The binder covered a patch of β-strands, edged by loops and a little helix, on an FeS cluster biogenesis domain-containing protein. This surface mixed acidic and polar side chains with nonpolar ones, and the binder, a nanobody, met it with both CDR loops and framework. Every structure and binding effect described here came from computation, not from experiment.

Target sequence: MRLKERELITVYLKKHLVTENSDGDETIIYSDKSVELKMNVQNAGGTVNAQIYGMRLPYIKACKYQGLVIKEGENELDGLCVFVESEDRPDYHIQSIQTFSTHLNIMIERL

Starting nanobody: DVQLQASGGGSVQAGGSLRLSCVASQNISLFILLGWYRQVPGSQRERVALITGANLLYAGSVEGRFTISRDNAKNSIYLQMNNLKPEDSAVYYCRATHEDSYWGQGTQVTVSS

In silico complex, binder last:
Amino acid sequence: MRLKERELITVYLKKHLVTENSDGDETIIYSDKSVELKMNVQNAGGTVNAQIYGMRLPYIKACKYQGLVIKEGENELDGLCVFVESEDRPDYHIQSIQTFSTHLNIMIERL
Amino acid sequence: DVQLQASGGGSVQAGGSLRLSCVASQNISLFILLGWYRQVPGSQRERVALITGANLLYAGSVEGRFTISRDNAKNSIYLQMNNLKPEDSAVYYCRATHEDSYWGQGTQVTVSS
Repeated sequence: MRLKERELITVYLKKHLVTENSDGDETIIYSDKSVELKMNVQNAGGTVNAQIYGMRLPYIKACKYQGLVIKEGENELDGLCVFVESEDRPDYHIQSIQTFSTHLNIMIERL
Repeated sequence: DVQLQASGGGSVQAGGSLRLSCVASQNISLFILLGWYRQVPGSQRERVALITGANLLYAGSVEGRFTISRDNAKNSIYLQMNNLKPEDSAVYYCRATHEDSYWGQGTQVTVSS
């Protein structure tokens, strides 16, 4: 599978971290460091995705990624700036990563 | 609501091992924080171990002795506790978080000298 450049958008990956708020509860924050990546990003549709995500489907995007930065088992729940600037809080996080021989399928959920 | 059922507690001598289990009523792969906490009467509940995505976090007092893990197919979270010490005696609670936090009922761990 080859992704054509015109089918890609720029996104920014930020590692997630656990911190403690003033009440002593754990919360998720994201690293200031971002990594620029290119992905195909589409709405998640179709019967299979509707069965998996149910009522959450409107908040899911289906991505295809060809690169070495994101890996299954390493980047789950990391933040992505998809429709916001690289300096902003991520508007999505990685929900699942599935590895194929030529690419990753990455499902992302709006925060 | 998510129901969490904790089990595996008991009494052991110092140096012994226990494995705690926590079974969720719903799919745990969708939660952002999964973890184990413990509480001794008269003290605040303390964090023992957390899973968030691919990251594992441990309290300093248990690092190297305890291992948190998950099995998404069984909707279960585990805490393997090795080389137990009397100061590990507490009620252990599992926790799962997405927007709200859900807690298990607790399982007692007692470590005698």

Positions were numbered sequentially along each chain, without an antibody numbering scheme. Each mutant was built from the baseline, the best design up to that point, and compared with it.

## Mutant 1: position 52

Replacing T with Y at position 52, in CDR2, was predicted to impair binding greatly. The threonine had rested against target H16 and V18 and hydrogen-bonded to H16, partly through backbone. The mutant could not be placed reliably on the target, perhaps because the site had no room for a ring.

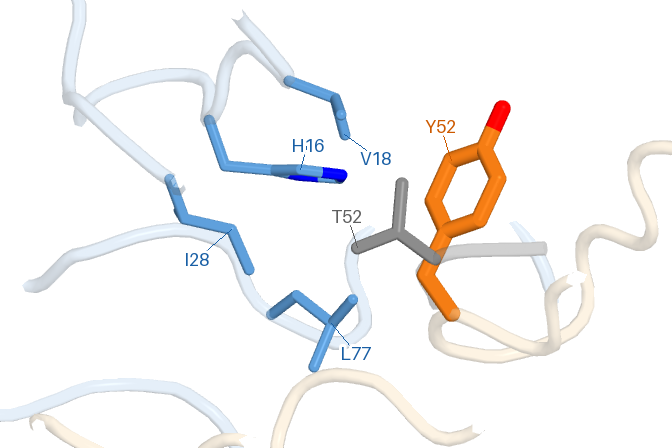
T to Y at position 52 near target H16 and V18, with the old side chain gray, the new one orange and target residues blue. Dashes in these pictures mark polar contacts in a single prediction; the text follows the consensus of the predictions, so the two can differ.

## Mutant 2: positions 29 and 50

With S to W at position 29 and L to G at position 50, predicted affinity decreased sharply. In CDR1, S29 had only grazed target Q95, while L50 in CDR2 had leaned on target E26. No dependable binding mode emerged. Either the added bulk or the lost leucine could have been responsible.

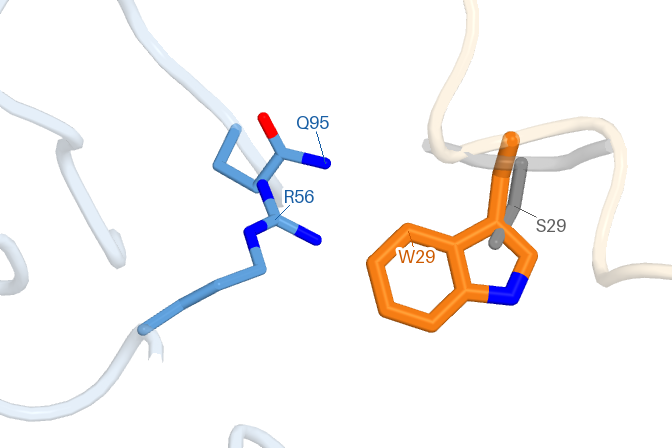
S to W at position 29, overlaid on the earlier pose, with target R56 and Q95.

## Mutant 3: position 30

The replacement of L with Q at position 30, in CDR1, was predicted to be strongly deleterious. Leucine had lain against target R56 and Q95, and without it the pose became uncertain. Even polar residues have methylene groups, which probably suited a nonpolar neighbor better than an amide.

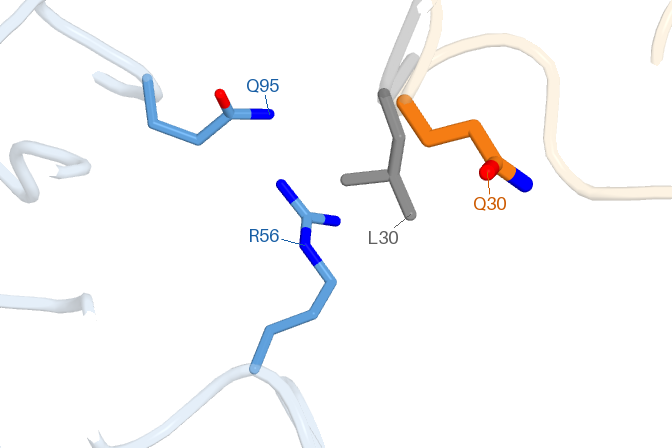
L to Q at position 30, overlaid on the earlier pose, with target R56 and Q95.

## Mutant 4: positions 29 and 32

The mutant carrying S to E at position 29 and I to Y at position 32 ranked far lower. These CDR1 positions had offered a light touch on target Q95 and a hydrophobic contact with target L77, respectively. The new complex was too uncertain to read, leaving both the added charge and the larger ring as suspects.

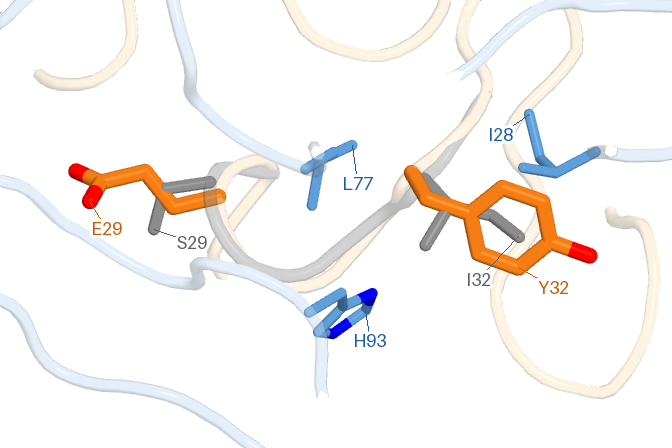
I to Y at position 32 and S to E at position 29, overlaid on the earlier pose, with target I28, L77 and H93.

## Mutant 5: positions 54 and 57

For A to Y at position 54 together with L to Y at position 57, predicted affinity was much lower. In CDR2, A54 had sat against target E74 and L57 against target V18. The mutant found no convincing pose. Either tyrosine may have crowded the loop.

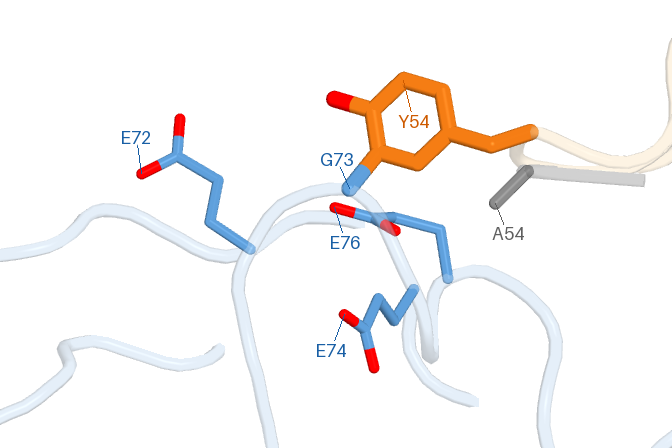
A to Y at position 54, with target G73, E74 and E76.

## Mutant 6: position 52

Changing T to A at position 52 was predicted to improve binding. Alanine kept the backbone hydrogen bond to target H16 but gave up threonine's other contacts with H16 and V18. Elsewhere, binder I32 gained contacts with target I28 and H93, and binder N55 formed a hydrogen bond to H16. The smaller side chain apparently let its neighbors settle closer, repaying the local loss. This mutant became the baseline.

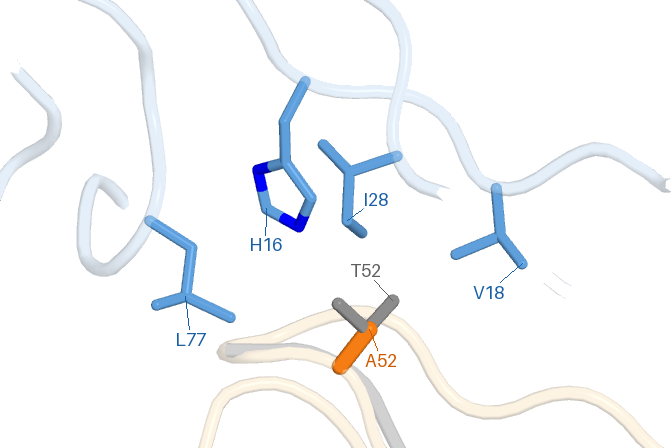
T to A at position 52, with target H16, V18, I28 and L77.

## Mutant 7: position 33

Predicted affinity decreased steeply with L to Q at position 33, in CDR1. The leucine had been in contact with target E26, and the mutant had no well-defined pose. Although glutamine can hydrogen-bond to a carboxylate, nonpolar contact with the glutamate's carbon chain seemed to matter more.

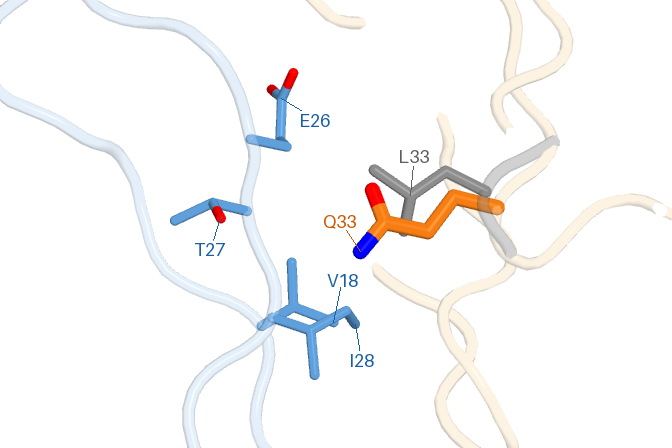
L to Q at position 33, overlaid on the earlier pose, with target V18, E26 and I28.

## Mutant 8: positions 29 and 99

Combining S to F at position 29 with E to D at position 99 was predicted to be beneficial. F29 preserved the backbone hydrogen bond to target Q95 that serine made in the baseline, and added a hydrophobic contact with target I52, in a helix. Position 99, in CDR3, had no lasting target contact with either residue. The ring was thus the likelier cause, though it was not tested alone. Both replacements entered the baseline.

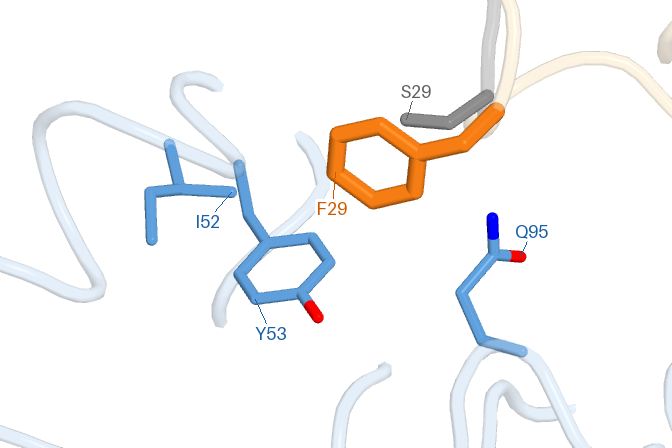
S to F at position 29, with target I52, Y53 and Q95.

## Mutant 9: positions 53 and 95

Introducing G to F at position 53 and R to S at position 95 was predicted to impair binding severely. G53, in CDR2, had skimmed target H16, E76 and L77, while R95, in CDR3, had formed salt bridges with target D25 and E26. No trustworthy complex remained. Serine could not supply that positive charge, and phenylalanine may not have fitted, but the two effects could not be separated.

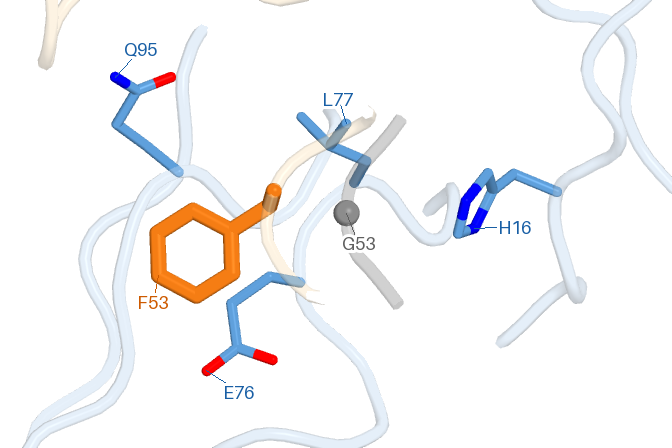
G to F at position 53, with target H16, E76, L77 and Q95.

## Mutant 10: positions 32 and 55

With I to N at position 32 and N to Y at position 55, predicted affinity increased. In CDR2, Y55 traded asparagine's hydrogen bond to target H16 for broader contact along H16, L17 and V18. N32 touched target L77, whereas isoleucine had touched target I28 and H93. Meanwhile binder L50 gained contact with V18 and binder L57 lost it. A flat ring lying along a strand offered a plausible explanation, but neither replacement was isolated. Both were carried into the baseline.

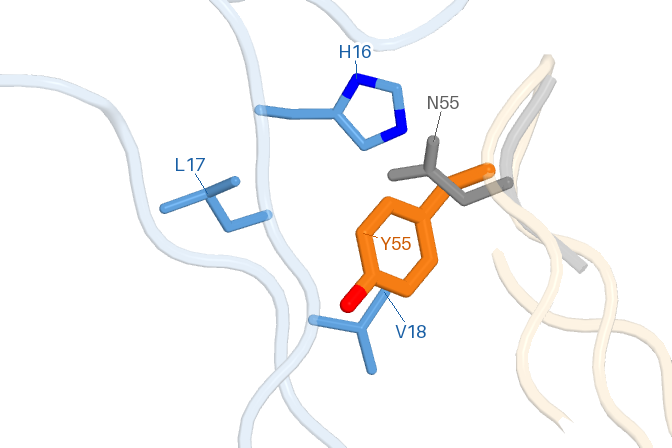
N to Y at position 55, with target H16, L17 and V18.

## Mutant 11: position 54

A to H at position 54 ranked far below the baseline. Histidine maintained alanine's contact with target E74 and even added a hydrogen bond to its backbone. However, neighboring binder Y55 lost its contacts with target H16 and L17. The larger residue probably displaced the tyrosine, costing more than the new bond provided.

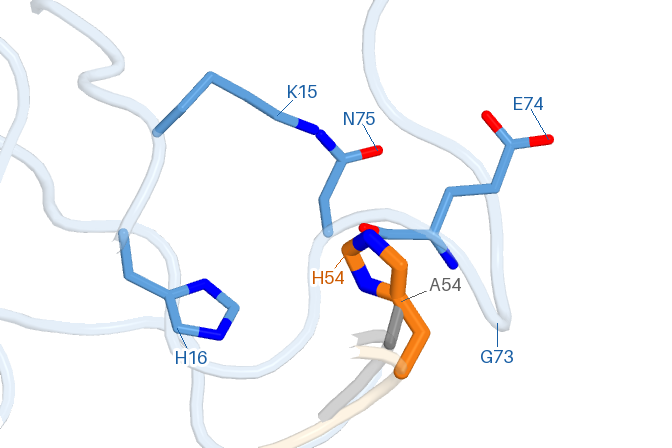
A to H at position 54, with target H16, G73 and E74.

## Mutant 12: positions 33 and 55

Pairing L to R at position 33 with Y to I at position 55 was predicted to be highly deleterious. In this baseline, L33 touched target E26 and I28, and Y55 covered target H16, L17 and V18. The mutant's placement was unresolved. Arginine's possible attraction to E26 evidently did not make up for altering two packing residues.

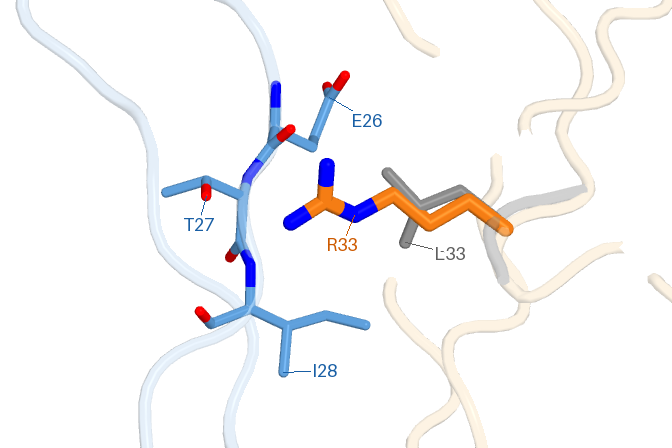
L to R at position 33, overlaid on the earlier pose, with target E26 and I28.

## Mutant 13: position 33

After L to A at position 33, predicted affinity was far lower, and no reliable pose was found. A methyl group presumably could not span target E26 and I28 as leucine had. Together with the glutamine result, this suggested that the site needed both size and nonpolar character.

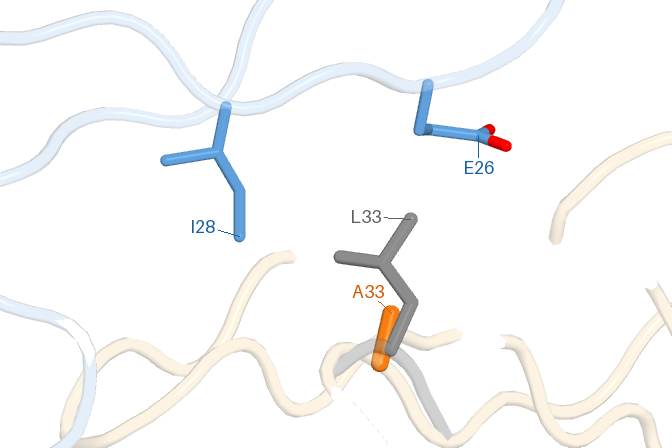
L to A at position 33, overlaid on the earlier pose, with target E26 and I28.

## Mutant 14: position 52

Replacing A with H at position 52 caused a large decrease in predicted affinity. Alanine's only contact had been the backbone hydrogen bond to target H16, and the histidine mutant could not be positioned with any certainty. Alanine had ranked above threonine, and both rings had fared badly, consistent with a cramped site.

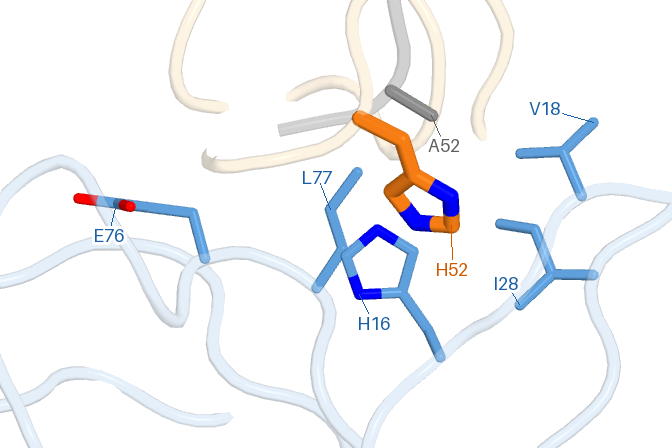
A to H at position 52, with target H16, V18, I28 and L77.

## Mutant 15: positions 30 and 53

L to R at position 30, combined with G to L at position 53, was predicted to impair binding markedly. By now binder L30 lay against target Y53 and made a backbone hydrogen bond to target R56, while binder G53 brushed target E76 and L77. The resulting pose was indeterminate. Charge repulsion from R56 or crowding at the former glycine could each have contributed.

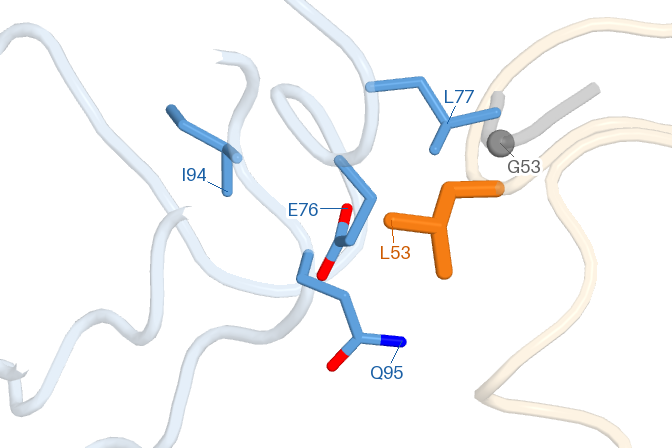
G to L at position 53, overlaid on the earlier pose, with target E76, L77 and Q95.

## Mutant 16: positions 33 and 55

The mutant with L to H at position 33 and Y to I at position 55 ranked much lower, and it adopted a different pose. Position 33 left target E26 and I28, instead touching target F83 and hydrogen-bonding to the backbone of target V82. Position 55 moved from the H16 strand to target V41, Q42 and F83. These contacts belonged to another binding mode and did not reveal which replacement had unsettled the original.

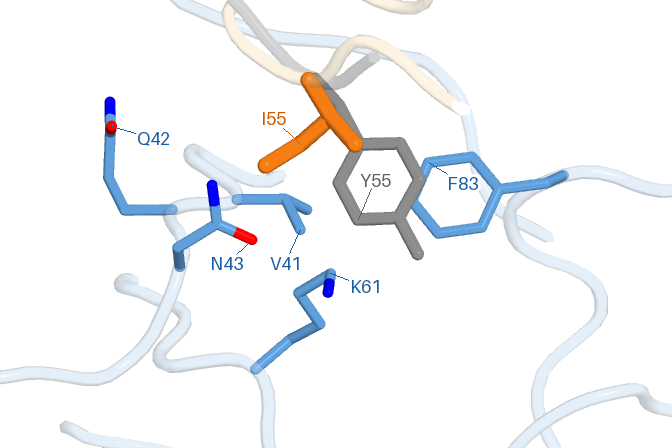
Y to I at position 55, with the old binder overlaid on the new pose, near target V41, Q42 and F83.

## The resulting design

The best design was mutant 10, which carried S to F at position 29, I to N at position 32, T to A at position 52, N to Y at position 55 and E to D at position 99. It ranked far higher than the starting nanobody, and its interface was modelled with confidence.

Final nanobody: DVQLQASGGGSVQAGGSLRLSCVASQNIFLFNLLGWYRQVPGSQRERVALIAGAYLLYAGSVEGRFTISRDNAKNSIYLQMNNLKPEDSAVYYCRATHDDSYWGQGTQVTVSS

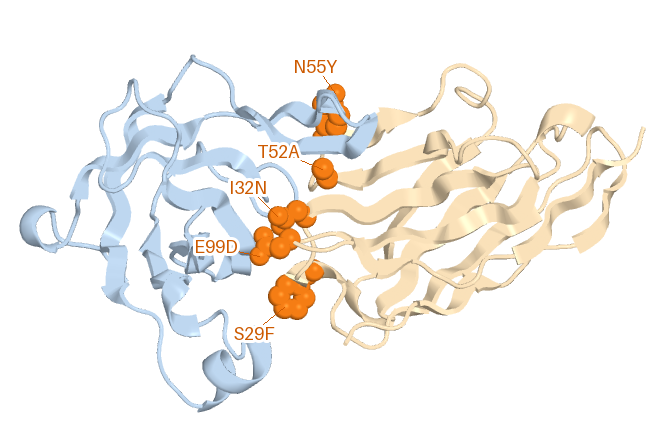
The whole final complex, with the target pale blue, the binder pale orange and side chains that differ from the start as orange spheres.

## What the predictions favored

The modelled interface centered on target E26. Binder R47 and R95 formed salt bridges with it, R95 also reaching target D25, while binder Y37 supplied a hydrogen bond and L33 and L50 packed alongside. Binder H98 added hydrogen bonds to target R56 and E109. Y37, R47 and H98 were never varied, so their importance rested on contacts alone.

The predictions favored leucine at binder positions 30 and 33, and small residues at 52 and 54. Glycine at 53 also seemed worth keeping, although it was only replaced in pairs. With the same caveat, they favored phenylalanine at 29 against target I52 and tyrosine at 55 along target H16, L17 and V18, with asparagine accommodated at 32.

They disfavored polar replacements for the two CDR1 leucines, shortening position 33, and rings at 52 or 54, even when a ring brought a new hydrogen bond.